The target is barrier-to-autointegration factor from Protostomia.

Target sequence: MSYNNPTTSQKHRDFTSEPMRNKSVNALPGVGGVLGERLKTSGYSKAKNVLGEYLVRDENKASFQGWMKDQVGANQKQSGDTYNSLQEYQRNFL

Starting nanobody, numbered sequentially rather than by an antibody scheme: QVQLVESGGGSVQAGGSLRLSCAASGSIDSFLFMGWFRQAPGKEREGVAALHIEDGITYYANSVKGRFTVSLDNAKNTVYLQMNSLKPEDTALYYCAAFQQLEGGKKSPSPNSYWGQGTQVTVSA

The predicted pose of the binder on its target:
């Protein structure tokens, strides 16, 4: 039985429910195999590296989405899912 | 609890340099990130630079890449922001921030972000 929150996925709930520590960038909601490899090639192998880029954009969704689009070609849904997960993570753990 | 004290702000002409310091009152080893944020009058606060404490990896806002450098002196529990090639657009109140990760999540109602009171940087044309 899945946890039913109509605005979140299971991946989102998994990511935001515990400290990220050294999890792969692929653990981020919105980051699948293709984006994950692009992020790793660009120097962002861990979720915490993307969190660092989120923090310097001060929770600004448009700025973060622009960065992710420019860096690895993420679309609005992909970067939005990633942003939302990092925002929730920050609220829960930072 | 850790307290953060910024210093090094001041007035400079465009093209000049300043070095900001953020001294922590205790060990910073438990922080995930430390960094710098700024707010100009009438604008939203924005991130400037951050440093991951454990591995030293640094992150920069696009507007400051190549001009600003964040660094850490762990022995002094101090983070620095070297600001070169300053522009009038860099004029702002600069804040140091540190982010501690909660192991238990929602266990504590207190935020684990710590903020200094800010140091003013003014860059004239």

Every structure and binding outcome here was computed, and none was measured.

The first variant was E103Y, in the binder's CDR3, where E103 formed a salt bridge with target R21. Predicted affinity decreased sharply against the starting design, which remained the incumbent. The model could not place the variant with confidence. Tyrosine has no negative charge to offer arginine, so the lost bridge was the likely cause.

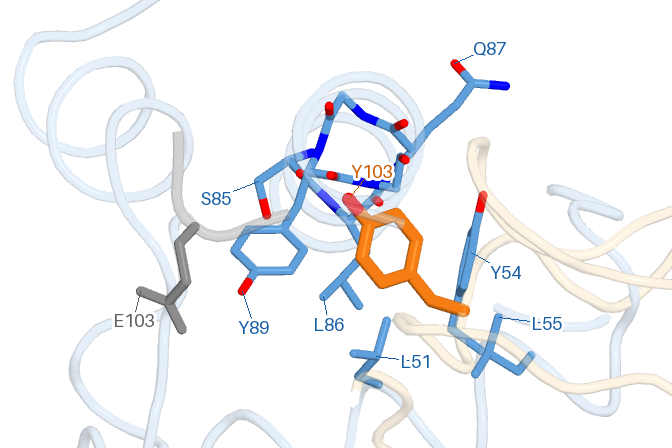
E103Y overlaid on the incumbent's pose near target L51, Y54 and Q90, with the old side chain gray, the new one orange and target residues blue. Here and below, any dashes link polar atoms that lie close in one sampled model; only those that persist from model to model count as bonds in the text.

Y59W changed a CDR2 tyrosine that hydrogen-bonded to target N49 and lay against N49, G52, E53 and V56. The predicted effect was strongly negative, and no reliable pose emerged. Tryptophan keeps an aromatic face, but it is larger and lacks the hydroxyl, which may have spoiled a close fit against this helix.

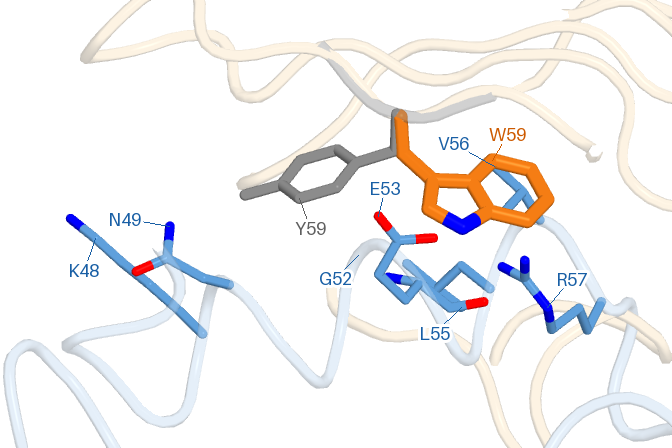
Y59W overlaid on the incumbent's pose, with target N49, G52, E53 and V56.

K106R swapped one positive side chain for another at a CDR3 position with no consistent target contact. It was predicted to diminish binding greatly, leaving the binder's placement uncertain. The contacts did not explain this.

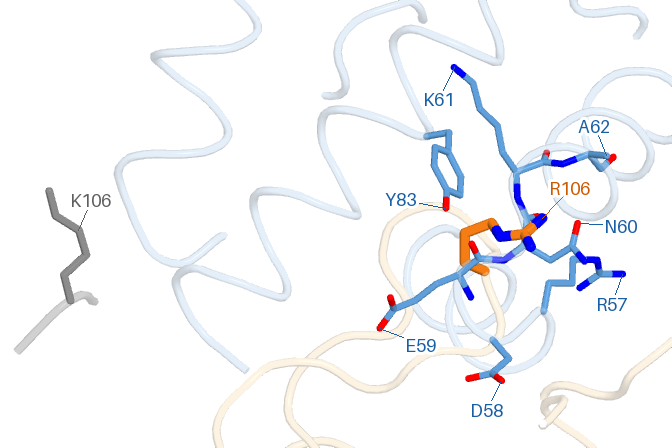
K106R overlaid on the incumbent's pose, with target D58, E59 and N60.

Next came L102Y. This CDR3 leucine rested on target F93, and the two shared a backbone-to-backbone hydrogen bond. The edit was expected to reduce affinity severely and gave no trustworthy complex. A broad, rigid ring may have been hard to accommodate where the two main chains met.

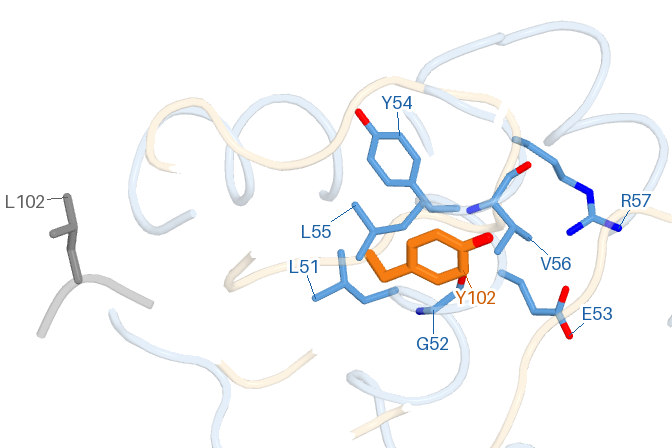
L102Y overlaid on the incumbent's pose, with target L51, Y54 and L55.

A50S added a hydroxyl to a CDR2 alanine that only grazed target V56. Predicted affinity fell steeply, with no dependable pose. A polar group might have been unwelcome beside valine, though such a faint contact was thin evidence.

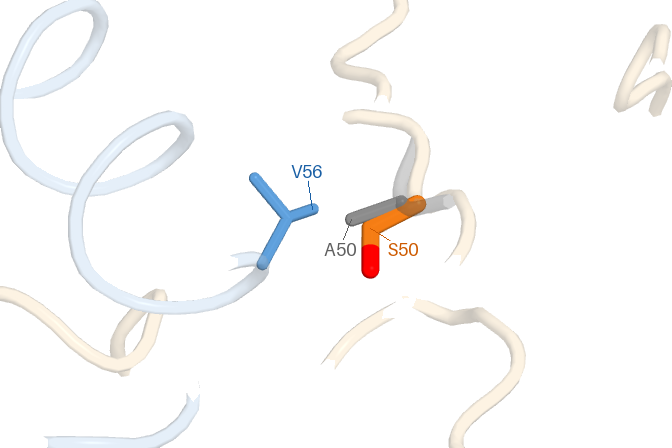
A50S overlaid on the incumbent's pose, with target V56.

S113Y replaced a CDR3 serine that brushed target L94. Predicted binding was essentially unchanged, so the incumbent stayed. The tyrosine reached target Q90 and hydrogen-bonded to it. Perhaps that bond merely replaced one with water, as often happens at an interface's edge.

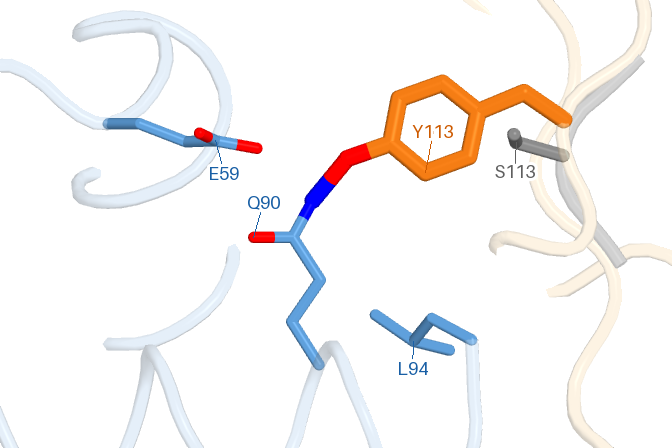
S113Y with target E59, Q90 and L94.

G105P altered a CDR3 glycine in marginal contact with target F93. The predicted effect was heavily negative, and the complex could not be modelled confidently. Proline restricts the backbone, which may not have suited the loop as it sat in this design.

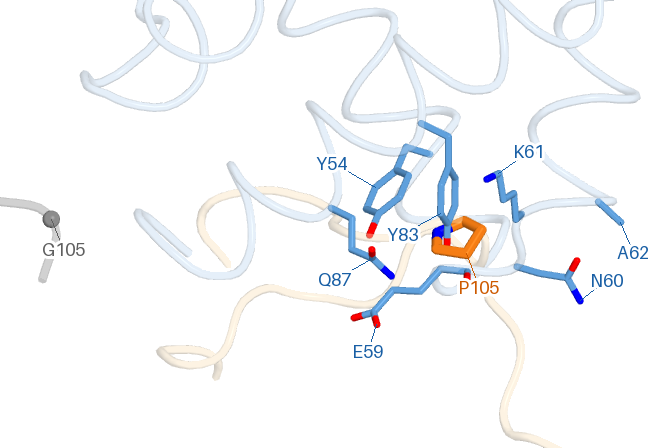
G105P overlaid on the incumbent's pose, with target Y54, E59 and Y83.

One variant combined Y59R and G105D, replacing the tyrosine on target N49, G52, E53 and V56 and the glycine near target F93. The pair was predicted to diminish binding, and its pose was uncertain. Losing the ring's packing was a plausible cause, but the two edits could not be separated.

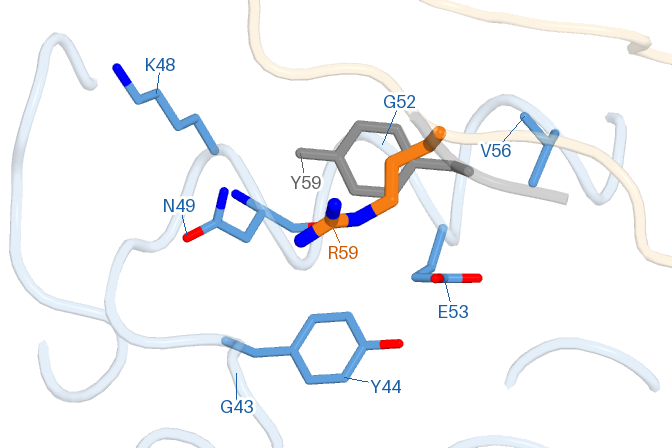
Y59R with target N49, G52, E53 and V56.

F33E and Y59E were also made together. In CDR1, F33 had covered target L51, G52 and L55, while Y59 lay along the same helix from N49 to V56. A large decrease in predicted affinity followed, without a credible pose. Two carboxylates were probably poor substitutes for rings on a largely nonpolar surface next to acidic target E53, although neither edit was tested alone.

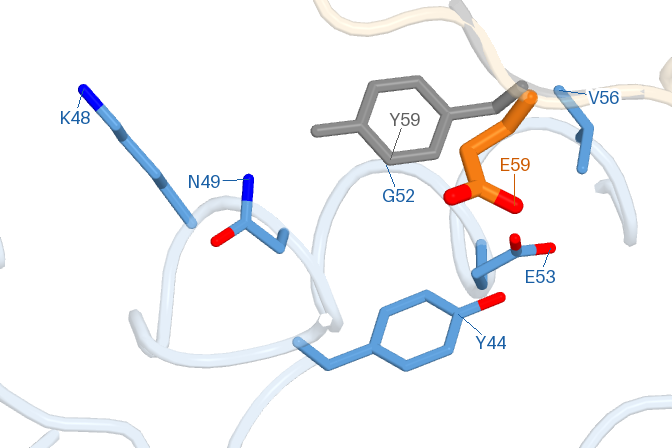
Y59E overlaid on the incumbent's pose, with target N49, G52, E53 and V56.

E103A trimmed away the glutamate paired with target R21. This was expected to reduce affinity greatly, and again no firm placement was found. Since a small replacement fared as poorly as tyrosine, missing charge was a better explanation than crowding.

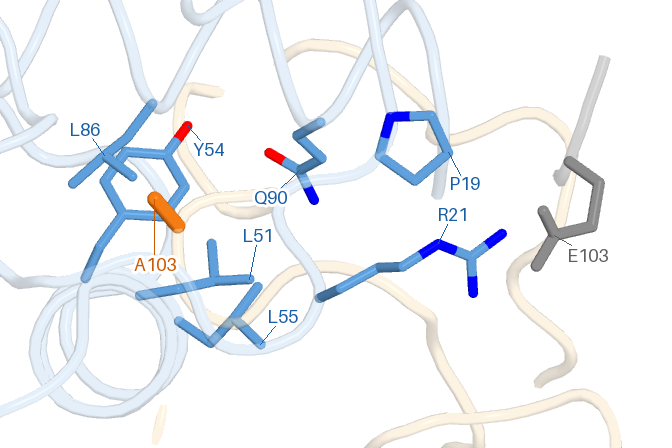
E103A overlaid on the incumbent's pose, with target P19, R21 and L51.

G105S put a small polar side chain on the glycine that skimmed target F93. The predicted effect was strongly negative, with the pose unresolved. Taken with the proline result, this suggested that the starting loop relied on glycine's backbone freedom.

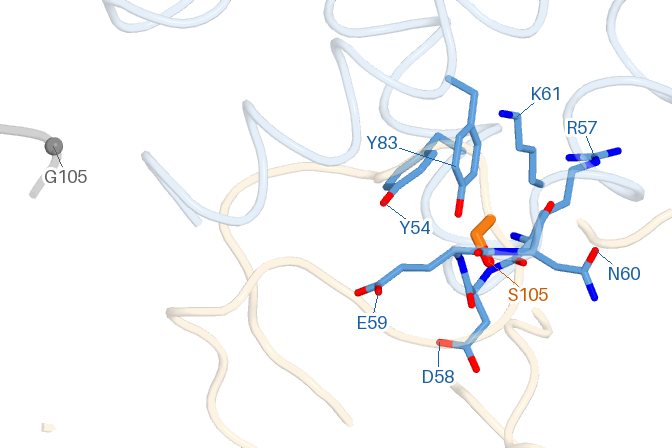
G105S overlaid on the incumbent's pose, with target Y54, D58 and E59.

L32Q changed a CDR1 leucine that lightly touched target L51 and L94. Predicted affinity dropped a long way, and the model settled on no clear arrangement. An amide near two leucines may have given up its water without finding a partner.

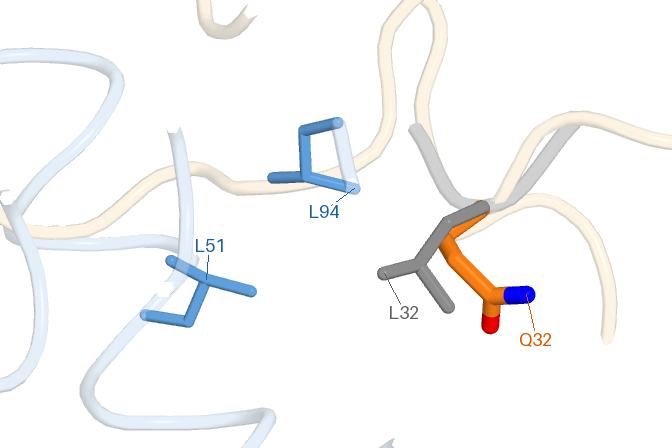
L32Q overlaid on the incumbent's pose, with target L51 and L94.

S113D introduced an acid where serine had just reached target L94. It was predicted to diminish binding substantially and yielded no reliable pose. The site had tolerated tyrosine, so charge seemed a likelier problem than size. L94 ends the target chain, and its terminal carboxylate could have repelled aspartate.

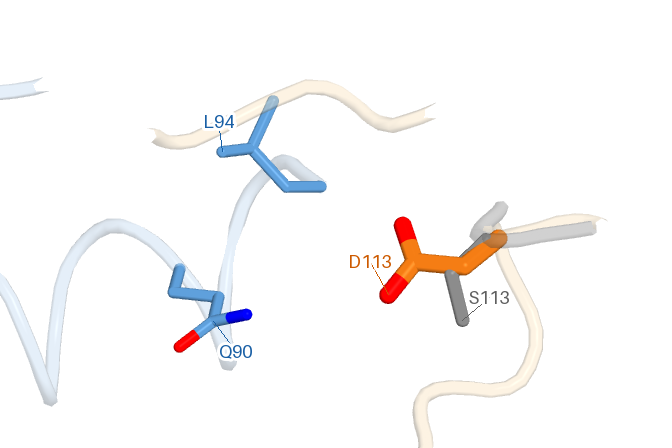
S113D overlaid on the incumbent's pose, with target Q90 and L94.

L32F placed a ring at the CDR1 position that had grazed target L51 and L94. The edit was predicted to boost binding greatly, and this variant became the incumbent. F32 packed against target M20, K48 and L51. Elsewhere, binder K106 gained a main-chain hydrogen bond with target N92, and binder N112 gained a hydrogen bond to the backbone of target F93. The larger nonpolar side chain probably filled space that leucine had left open and helped seat CDR3, a reading consistent with the glutamine result.

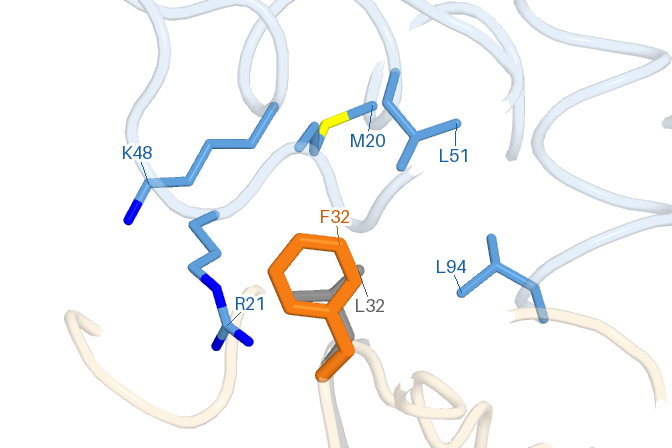
L32F with target M20, K48 and L51.

On that background, Q101E changed a CDR3 glutamine that lay against target P19 and hydrogen-bonded to target Y89. Predicted affinity increased, and the edit was carried forward. E101 kept both contacts, added packing on Y89 and hydrogen-bonded to the backbone of target M20 and R21. A carboxylate accepts hydrogen bonds through both oxygens, which likely suited the backbone NH groups of this loop.

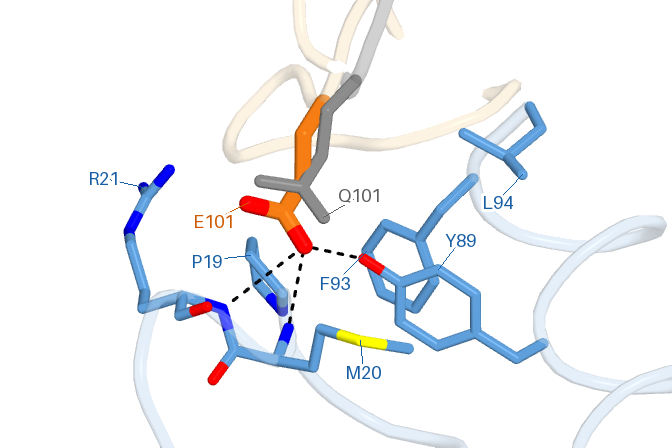
Q101E with target P19, M20, R21 and Y89.

G105P and S113T were then added together. In the incumbent, G105 made only glancing contact with target N92 and F93, as did S113 with target L94. The predicted effect was positive, and both edits joined the incumbent. P105 packed on F93, T113 still only brushed L94, and binder F99 gained packing on target L55. Proline had been predicted to do great harm in the starting design, so F32 and E101 may have positioned the loop to accept it. The threonine could also have been responsible, and neither edit could take the credit alone.

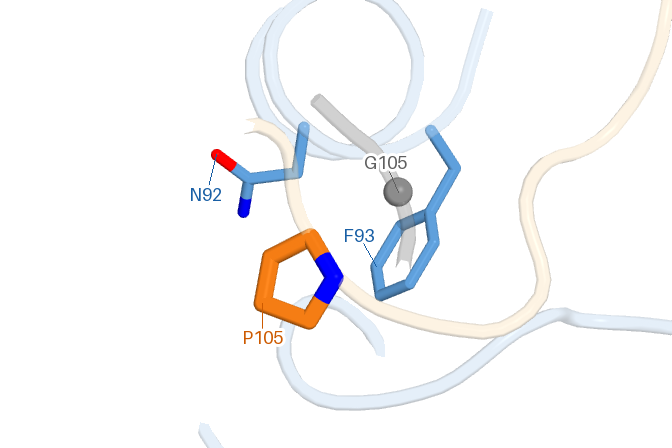
G105P with target N92 and F93.

L102R and G104S came as a pair in CDR3. L102 had its packing and backbone hydrogen bond with target F93, while G104 sat at the fringe of target N92 and F93. Predicted affinity held about level, and the edits were not kept. R102 preserved both interactions, and S104 stayed peripheral. Arginine's flexible stem could apparently stand in for leucine, whereas tyrosine's ring had been poorly tolerated, though in a different background.

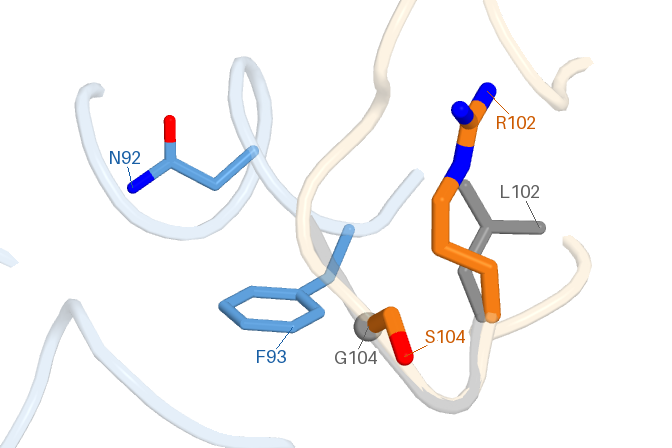
L102R and G104S with target N92 and F93.

The best design overall carried L32F, Q101E, G105P and S113T. It was expected to have much higher affinity than the start, and its interface was modelled with confidence.

Final sequence: QVQLVESGGGSVQAGGSLRLSCAASGSIDSFFFMGWFRQAPGKEREGVAALHIEDGITYYANSVKGRFTVSLDNAKNTVYLQMNSLKPEDTALYYCAAFQELEGPKKSPSPNTYWGQGTQVTVSA

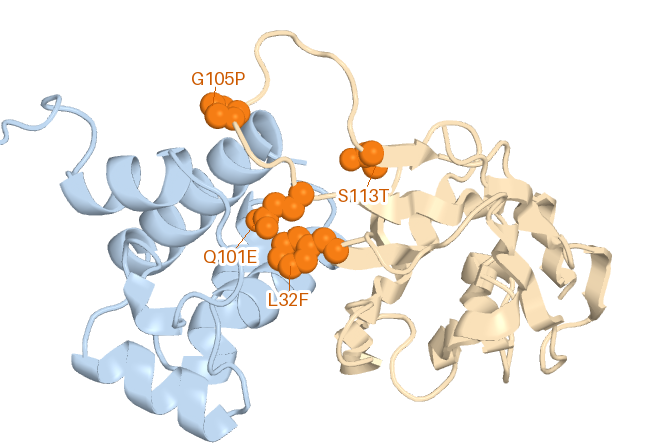
The whole final complex, with the target pale blue, the binder pale orange and side chains that differ from the start as orange spheres.

Against this target, the predictions favored aromatic cover along the helix from K48 to V56. That meant binder F32 on target M20, K48 and L51, binder F33 on target L51, G52 and L55, and binder Y59 on target N49, G52, E53 and V56. Binder H52 and F99 extended the cover to either side, touching target K48 and L55 respectively, while framework F37 and R45 met target D58, the arginine through a salt bridge. Those four binder positions were never varied.

At the target loop from P19 to R21, the predictions favored acids: binder E101 for the M20 backbone and nearby Y89, and binder E103 for the R21 side chain. The target's C-terminal end was held by backbone hydrogen bonds from binder L102 and K106, with L102 and P105 packed on target F93. Proline at binder position 105 was favored only alongside the other retained edits.

The predictions argued against removing the binder's charge at 103, replacing its Y59, putting polar groups at 32 or 50, or placing tyrosine at 102 or aspartate at 113. Even the mild K106R was disfavored in the starting design, so having no steady contact did not make a position safe to edit.